Substitutions in a minibinder against a DUF4913 protein

The target is a DUF4913 domain-containing protein from Actinomycetes.

Target sequence: MVYASVVEFVENYLSLVYRRDVSEHSRRAWCPEWWKHAEGVVRLECLWRSWEHYRLDTRTGLSVWFLDHADPHMRELFDPGGPFKHCSVTKGHSDSLQPLPLRSPAHGLFTEPIG

Starting minibinder: NIIQKILRKLYLPTIKEILKKENILFYEVVRLTEKKIEGGLSEEDFKEVNAERSILLDELVSLYIRRRDIYRRAGLPARLYSFEEVEEWIRENN

Folding the sequences together gives this model.
């Protein structure tokens, strides 16, 4: 592996090659303390591990990694309604984003008869 | 081409199963990651969570890679992320 951890991958590769405007005037959200978000950690770790796999195919690996892995994961992270919604470069990390509110379905709604 | 049209139908059940597993694994890895972020785990629980999480991440990444290989063989666009998207694309392009 080129990078020993997701932290080294993000700091020394991803942040340098995947540059986007994440200012308050942009249509992207970003958290400088990304490791405080479970979804952020998981998506970035998937990117690091898949990058370590695809770098070995010098013909098309990087193209596949960008199209199939980096673009979709980063689109989810940058989504202004996504996991970094209440975070910003200037204000830093916010814990204010809450789990999806839920109500319980009616009893038996997902119970199938035993045939 | 005709070969790819056949492969799309042949792989469709496999793609469905892979996407189902990817969704399950993603949520499980997120759940374990939230336990780590929340804190308060004993040293033993922390080691167990890390070990389980690492296994599930390896499997998740392997499934992502396998699915992309299938897409390449069947001529499916790389950006089809759900089974419904795969079915719709095939209907429109097969």
């Amino acid at each position: 592996m080129v990078y020993a951890s997701v932290v080294e991958f993000v700091e020394n590769y991803l942040s340098l090659v995947y540059r986007r405007d994440v200012s308050e005037h942009s249509r992207r959200a970003w958290c400088p303390e990304w490791w405080k978000h479970a979804e952020g950690v998981v998506r970035l770790e998937c990117l690091w591990r898949s990058w370590e796999h695809y770098r070995l195919d010098t013909r098309t690996g990087l193209s596949v990694w960008f199209l199939d892995h980096a673009d979709p994961h980063m689109r989810e992270l940058f989504d202004p309604g996504g996991p970094f919604k209440h975070c910003s470069v200037t204000k830093g990390h916010s814990d204010s984003l809450q789990p999806l509110p839920l109500r319980s379905p009616a009893h038996g709604l997902f119970t199938e008869p035993i045939g | 081409n005709i070969i790819q049209k056949i492969l799309r139908k042949l792989y469709l059940p496999t793609i469905k199963e892979i996407l189902k597993k990817e969704n399950i694994l993603f949520y499980e890895v997120v759940r374990l990651t939230e336990k780590k972020i929340e804190g308060g785990l004993s040293e033993e629980d922390f080691k167990e969570v890390n070990a389980e999480r690492s296994i599930l991440l390896d499997e998740l990444v392997s499934l992502y890679i396998r699915r992309r290989d299938i897409y390449r063989r069947a001529g499916l666009p790389a950006r089809l992320y759900s089974f419904e998207e795969v079915e719709e694309w095939i209907r429109e392009n097969n």

All structures and binding changes here are computed by a model, with none measured.

The first trial makes the substitution T33V in the starting design, our initial template. The binder's T33, on its first helix, rests against the target's A38, V41 and V42. The variant comes out far behind in the prediction, and the model cannot place it reliably. Valine is about the size of threonine, so the missing hydroxyl may matter, though the contacts show no hydrogen bond to explain it.

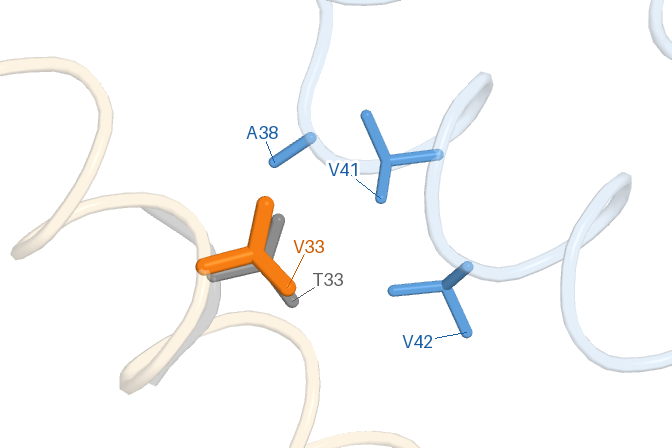
T33V, with the old side chain in gray, the new one in orange and the target's A38, V41 and V42 in blue. Dashes in these pictures mark polar contacts in a single prediction; only those that persist from model to model count as bonds in the text.

The second trial pairs T33L with V61Y. While T33 meets the target's A38, V41 and V42, V61 on the binder's second helix lies against the target's C46, R49 and S50. Together the substitutions are predicted to diminish binding sharply. No dependable complex emerges. Both side chains grow, which suggests crowding, but this trial cannot separate their effects.

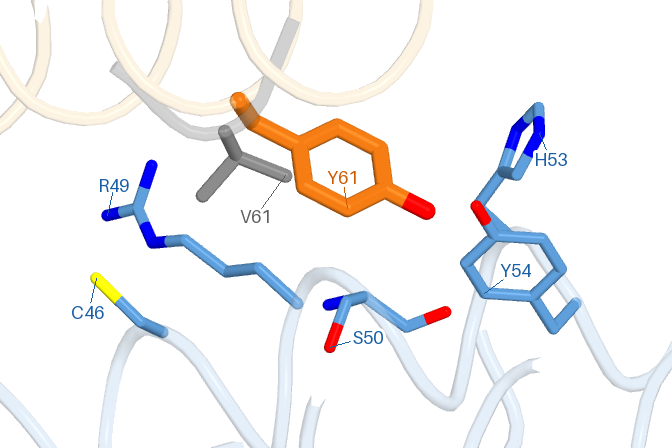
V61Y, laid onto the template's pose, beside the target's C46, R49, S50, H53 and Y54.

The third trial takes T33L alone, at the same spot against the target's A38, V41 and V42. It too comes out far behind in the prediction, with no clear placement. T33L is therefore damaging by itself, and the effect of V61Y stays unknown. With valine and leucine both losing, the site seems to favor threonine's combination of small size and polarity.

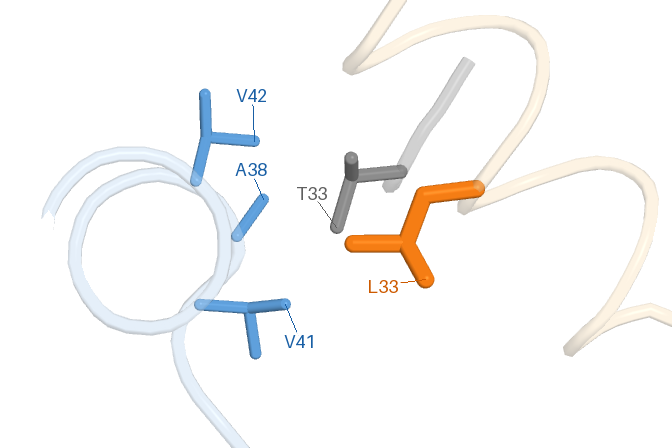
T33L next to the target's A38, V41 and V42.

Next comes L57K on the second helix, where leucine leans on the target's E45 and R49. Binding is predicted to diminish greatly, and the model finds no convincing arrangement for the pair. Lysine might have paired with the glutamate, but it also brings a positive charge near the arginine. Leucine probably suits the site by fitting against the nonpolar stems of those charged side chains.

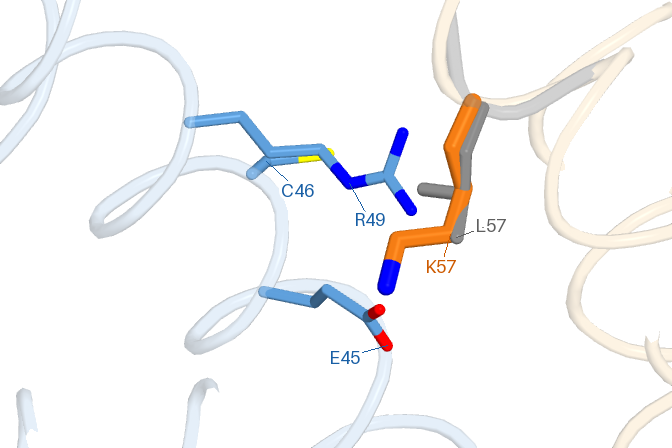
L57K, overlaid on the template's pose, with the target's E45, C46 and R49.

The fifth trial combines F26D and V29W on the first helix. Both original residues touch the target's V42, and F26 also reaches its R43. In the prediction, the pair comes out far behind, with the binder's position uncertain. Aspartate could strip nonpolar cover from V42 and tryptophan could crowd it, so either might be responsible.

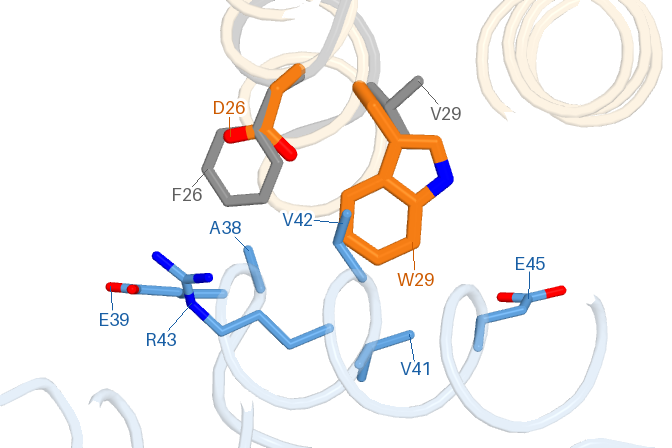
F26D and V29W, laid onto the template's pose, near target residues including V42 and R43.

In the sixth trial, Y64Q replaces a second-helix tyrosine that sits against the target's C46, H69 and H73. This substitution is predicted to boost binding, and the variant becomes the template. Glutamine only grazes the same residues, so the contacts do not explain the gain. A large ring is apparently not essential here.

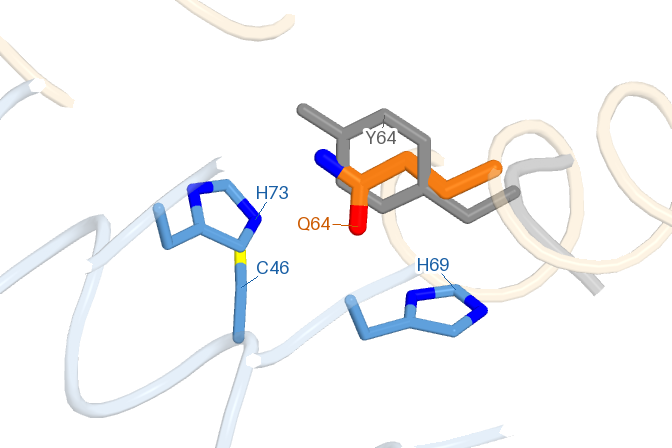
Y64Q beside the target's C46, H69 and H73.

One position along, I65Y changes an isoleucine that nestles against the target's H53 and Y54. The variant comes out far behind the new template in the prediction. The model cannot settle on a bound structure, perhaps because a compact aliphatic side chain fits against these rings better than a longer one with a polar tip.

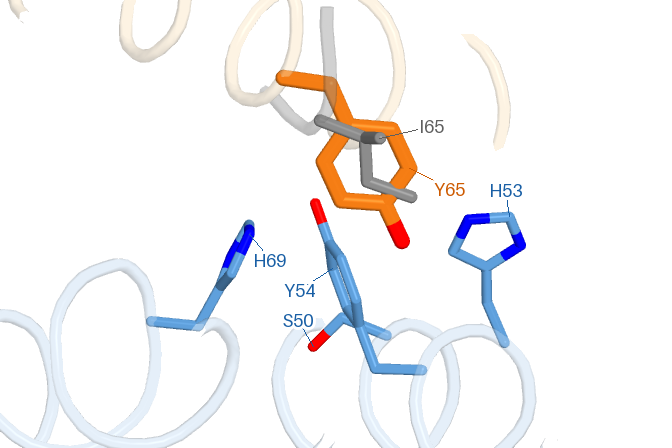
I65Y with the target's S50, H53, Y54 and H69.

The eighth trial alters both helices, with V29S and D58I. The binder's V29 touches the target's V42, and its D58 forms a salt bridge with the target's R49. The combination is predicted to diminish binding severely and gives no trustworthy complex. Losing either the nonpolar contact or the charge pair is a plausible cause.

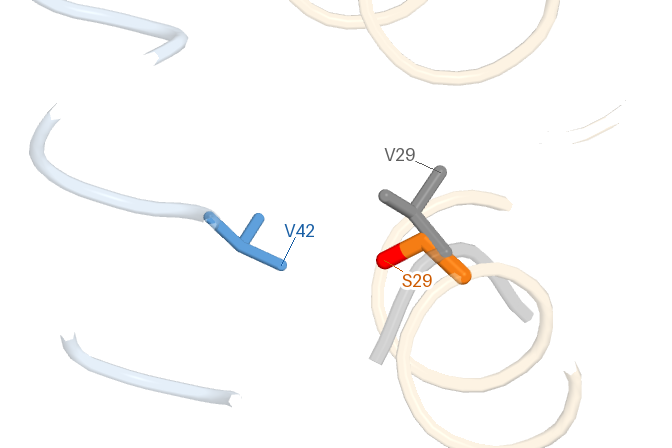
V29S, overlaid on the template's pose, next to the target's V42.

The ninth trial brings together R53P and Y81F. On the binder's second helix, R53 makes a salt bridge with the target's E45, while Y81, in a loop, touches the target's P72 and hydrogen-bonds to its R75. This variant comes out behind in the prediction. The proline makes no lasting target contact, F81 keeps P72 but loses the hydrogen bond, and the binder's F26 loses touch with the target's R43. Proline is a reasonable suspect, since it removes a charge pair and tends to disrupt helices, but its effect is not isolated.

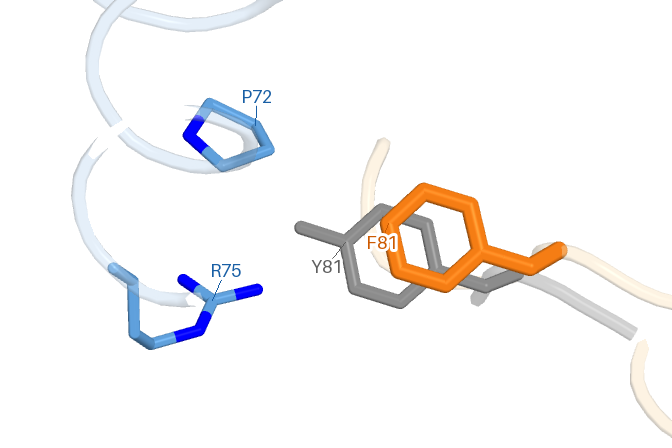
Y81F near the target's P72 and R75.

The tenth trial makes Y81S alone, replacing the same loop tyrosine that meets the target's P72 and R75. It comes out ahead in the prediction, so the template now carries both Y64Q and Y81S. Serine has no persistent contact with the target, which leaves the gain unexplained by the interface. A small polar residue may simply suit this loop better.

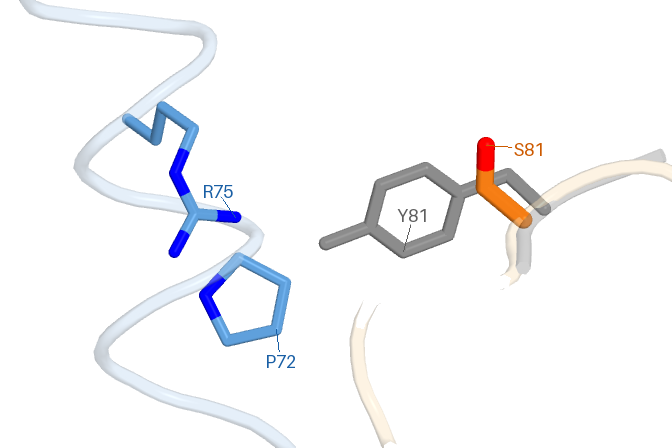
Y81S near the target's P72 and R75.

With L57F, the eleventh trial returns to the leucine lying against the target's E45 and R49. The substitution is predicted to diminish binding by a wide margin. Phenylalanine keeps those neighbors and adds the target's V42 and C46, but the binder's L60 loses its own contact with C46. The ring may be intruding on its neighbor's space, a reminder that touching more residues need not mean fitting better.

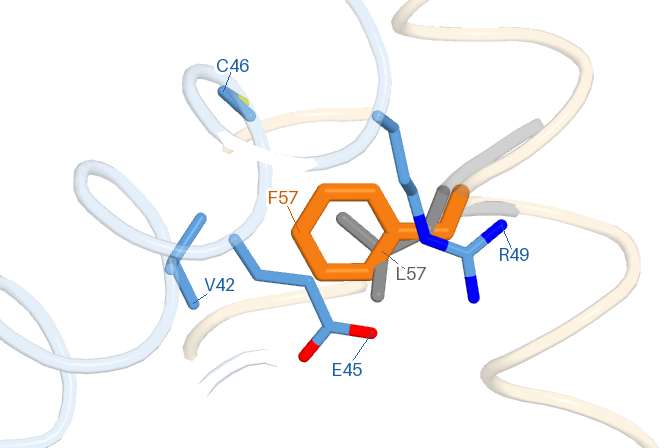
L57F among the target's V42, E45, C46 and R49.

The twelfth trial, I65K, revisits the isoleucine beside the target's H53 and Y54. Here the variant comes out far behind in the prediction. Lysine still touches both rings, so the contacts alone give no reason. Taken with I65Y, the result suggests a preference for a compact, wholly nonpolar side chain, and partly burying a charge could add to the cost.

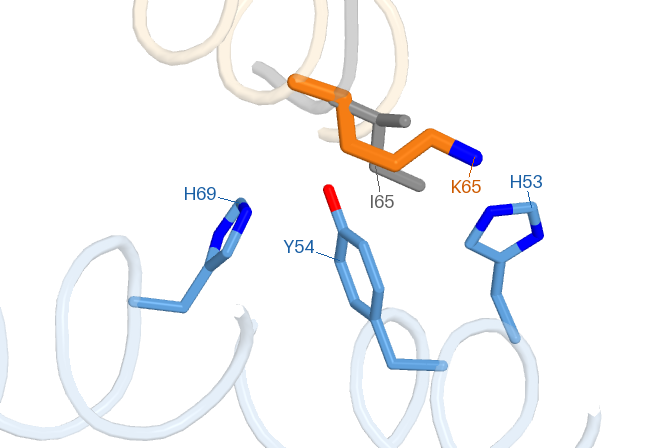
I65K beside the target's H53, Y54 and H69.

Next, V29F swaps the first-helix valine that touches the target's V42 for an aromatic residue. The change is predicted to diminish binding. F29 still meets V42, and the binder's L57 picks up a contact with the target's C46. The extra bulk may shift the surrounding packing into a less favorable arrangement.

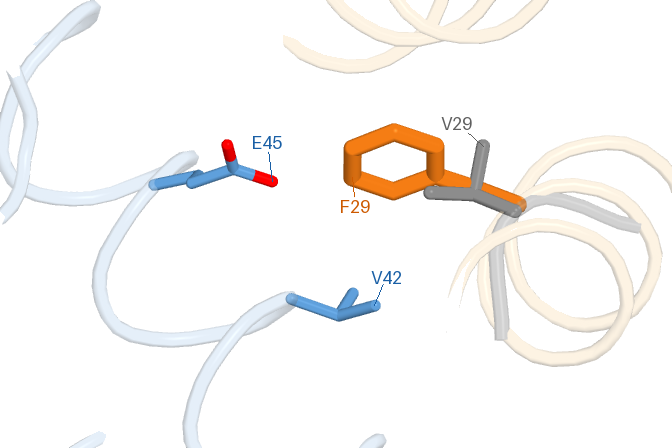
V29F with the target's V42 and E45.

The fourteenth trial combines Q64Y, which restores the starting tyrosine, with R68S, also on the second helix. Q64 only brushes the target's C46, H69 and H73, while the binder's R68 lies against the target's D68 and hydrogen-bonds to its backbone. The pair comes out ahead in the prediction and becomes the template, with Y81S retained. Y64 now rests on C46 and H73, S68 touches and hydrogen-bonds to D68, and the binder's A78 gains a contact with that aspartate too. A short serine may let this region sit closer. Since tyrosine earlier lost to glutamine, it is tempting to credit R68S, but it is not tested alone and the positions may influence each other.

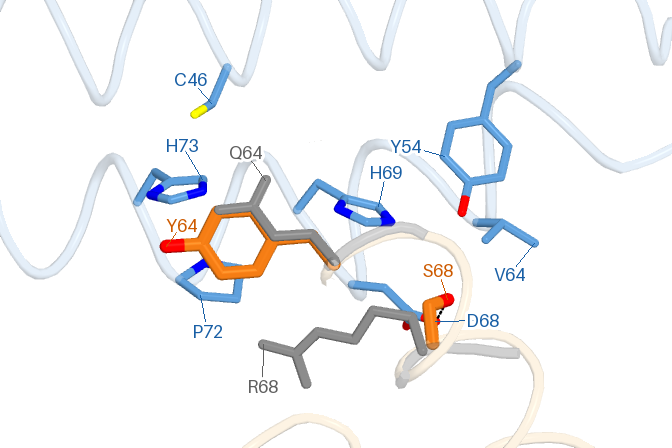
Q64Y and R68S with target residues including C46, D68, H69 and H73.

The fifteenth trial applies V29F and S68K, changing the valine that touches the target's V42 and the serine that hydrogen-bonds to its D68. Binding is predicted to diminish steeply. F29 keeps V42, and the binder's L57 again gains the target's C46, while K68 touches D68 and bonds to its backbone, much as arginine did. V29F alone cost less on the previous template, which suggests that the long lysine adds a penalty despite its complementary charge.

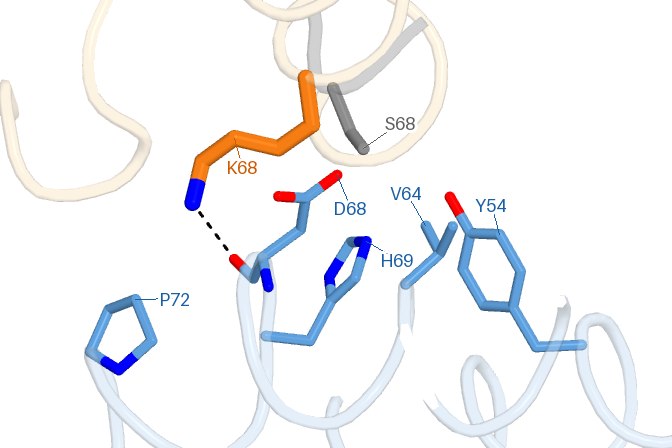
S68K near the target's Y54, V64, D68, H69 and P72.

The sixteenth trial, V30F, replaces another first-helix valine in contact with the target's V42. It comes out about level in the prediction, and the template stays as it is. The ring meets the target's A38 and E39 instead, and the binder's T33 loses its contact with V42. These gains and losses may roughly cancel.

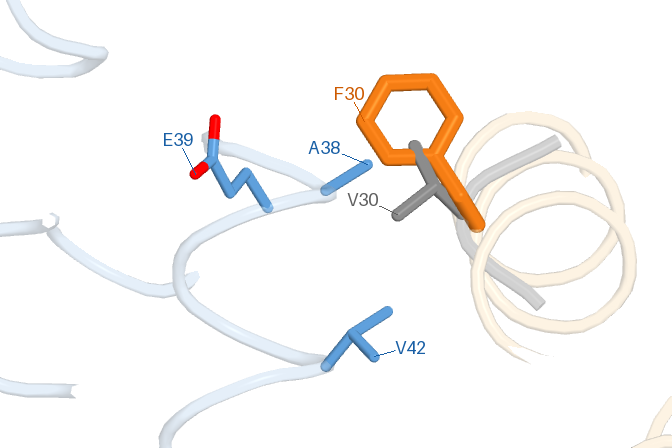
V30F beside the target's A38, E39 and V42.

The best design overall is the one from the fourteenth trial. With position 64 back to tyrosine, it differs from the start only by R68S and Y81S, yet it comes out far ahead of the start in the prediction and has a confidently modelled interface.

Final design: NIIQKILRKLYLPTIKEILKKENILFYEVVRLTEKKIEGGLSEEDFKEVNAERSILLDELVSLYIRRSDIYRRAGLPARLSSFEEVEEWIRENN

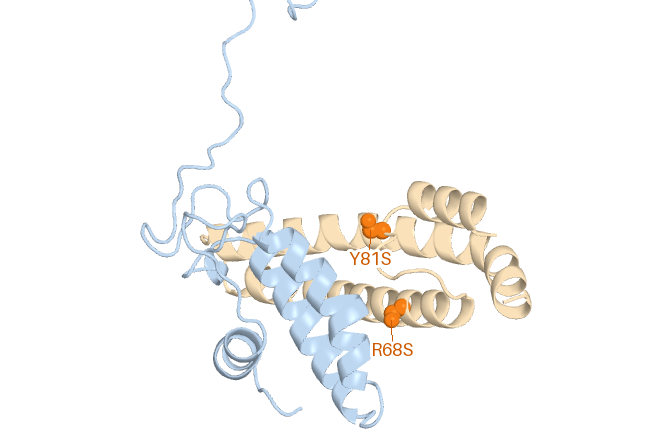
The final complex, with the target in pale blue, the binder in pale orange and the changed side chains, S68 and S81, as orange spheres.

Against this target, the predictions favor two binder helices with closely fitted, mostly nonpolar side chains. On the first, F26, V29, V30 and T33 gather around the target's V42, while E34 and I37 cover its A38. Threonine is preferred to valine or leucine at position 33, and valine to phenylalanine at 29, whereas position 30 tolerates a ring. On the second helix, L57, L60, V61 and I65 run along the target's surface from E45 to Y54, and the binder's R53 pairs with the target's E45. Positions 57 and 65 do best with their aliphatic residues, so lysine and the aromatics tried there are to be avoided. Substitutions at 26, 53, 58 and 61 lost only in pairs, so the case for keeping those residues is less direct.

Farther along, the predictions favor small polar residues. The best design has serine at binder position 68, hydrogen-bonded to the target's D68, which also forms a salt bridge with the binder's R72 and touches its A78. Position 64 can hold tyrosine or glutamine, and loop position 81 is predicted to do better with serine than with tyrosine, even though that gives up contact with the target.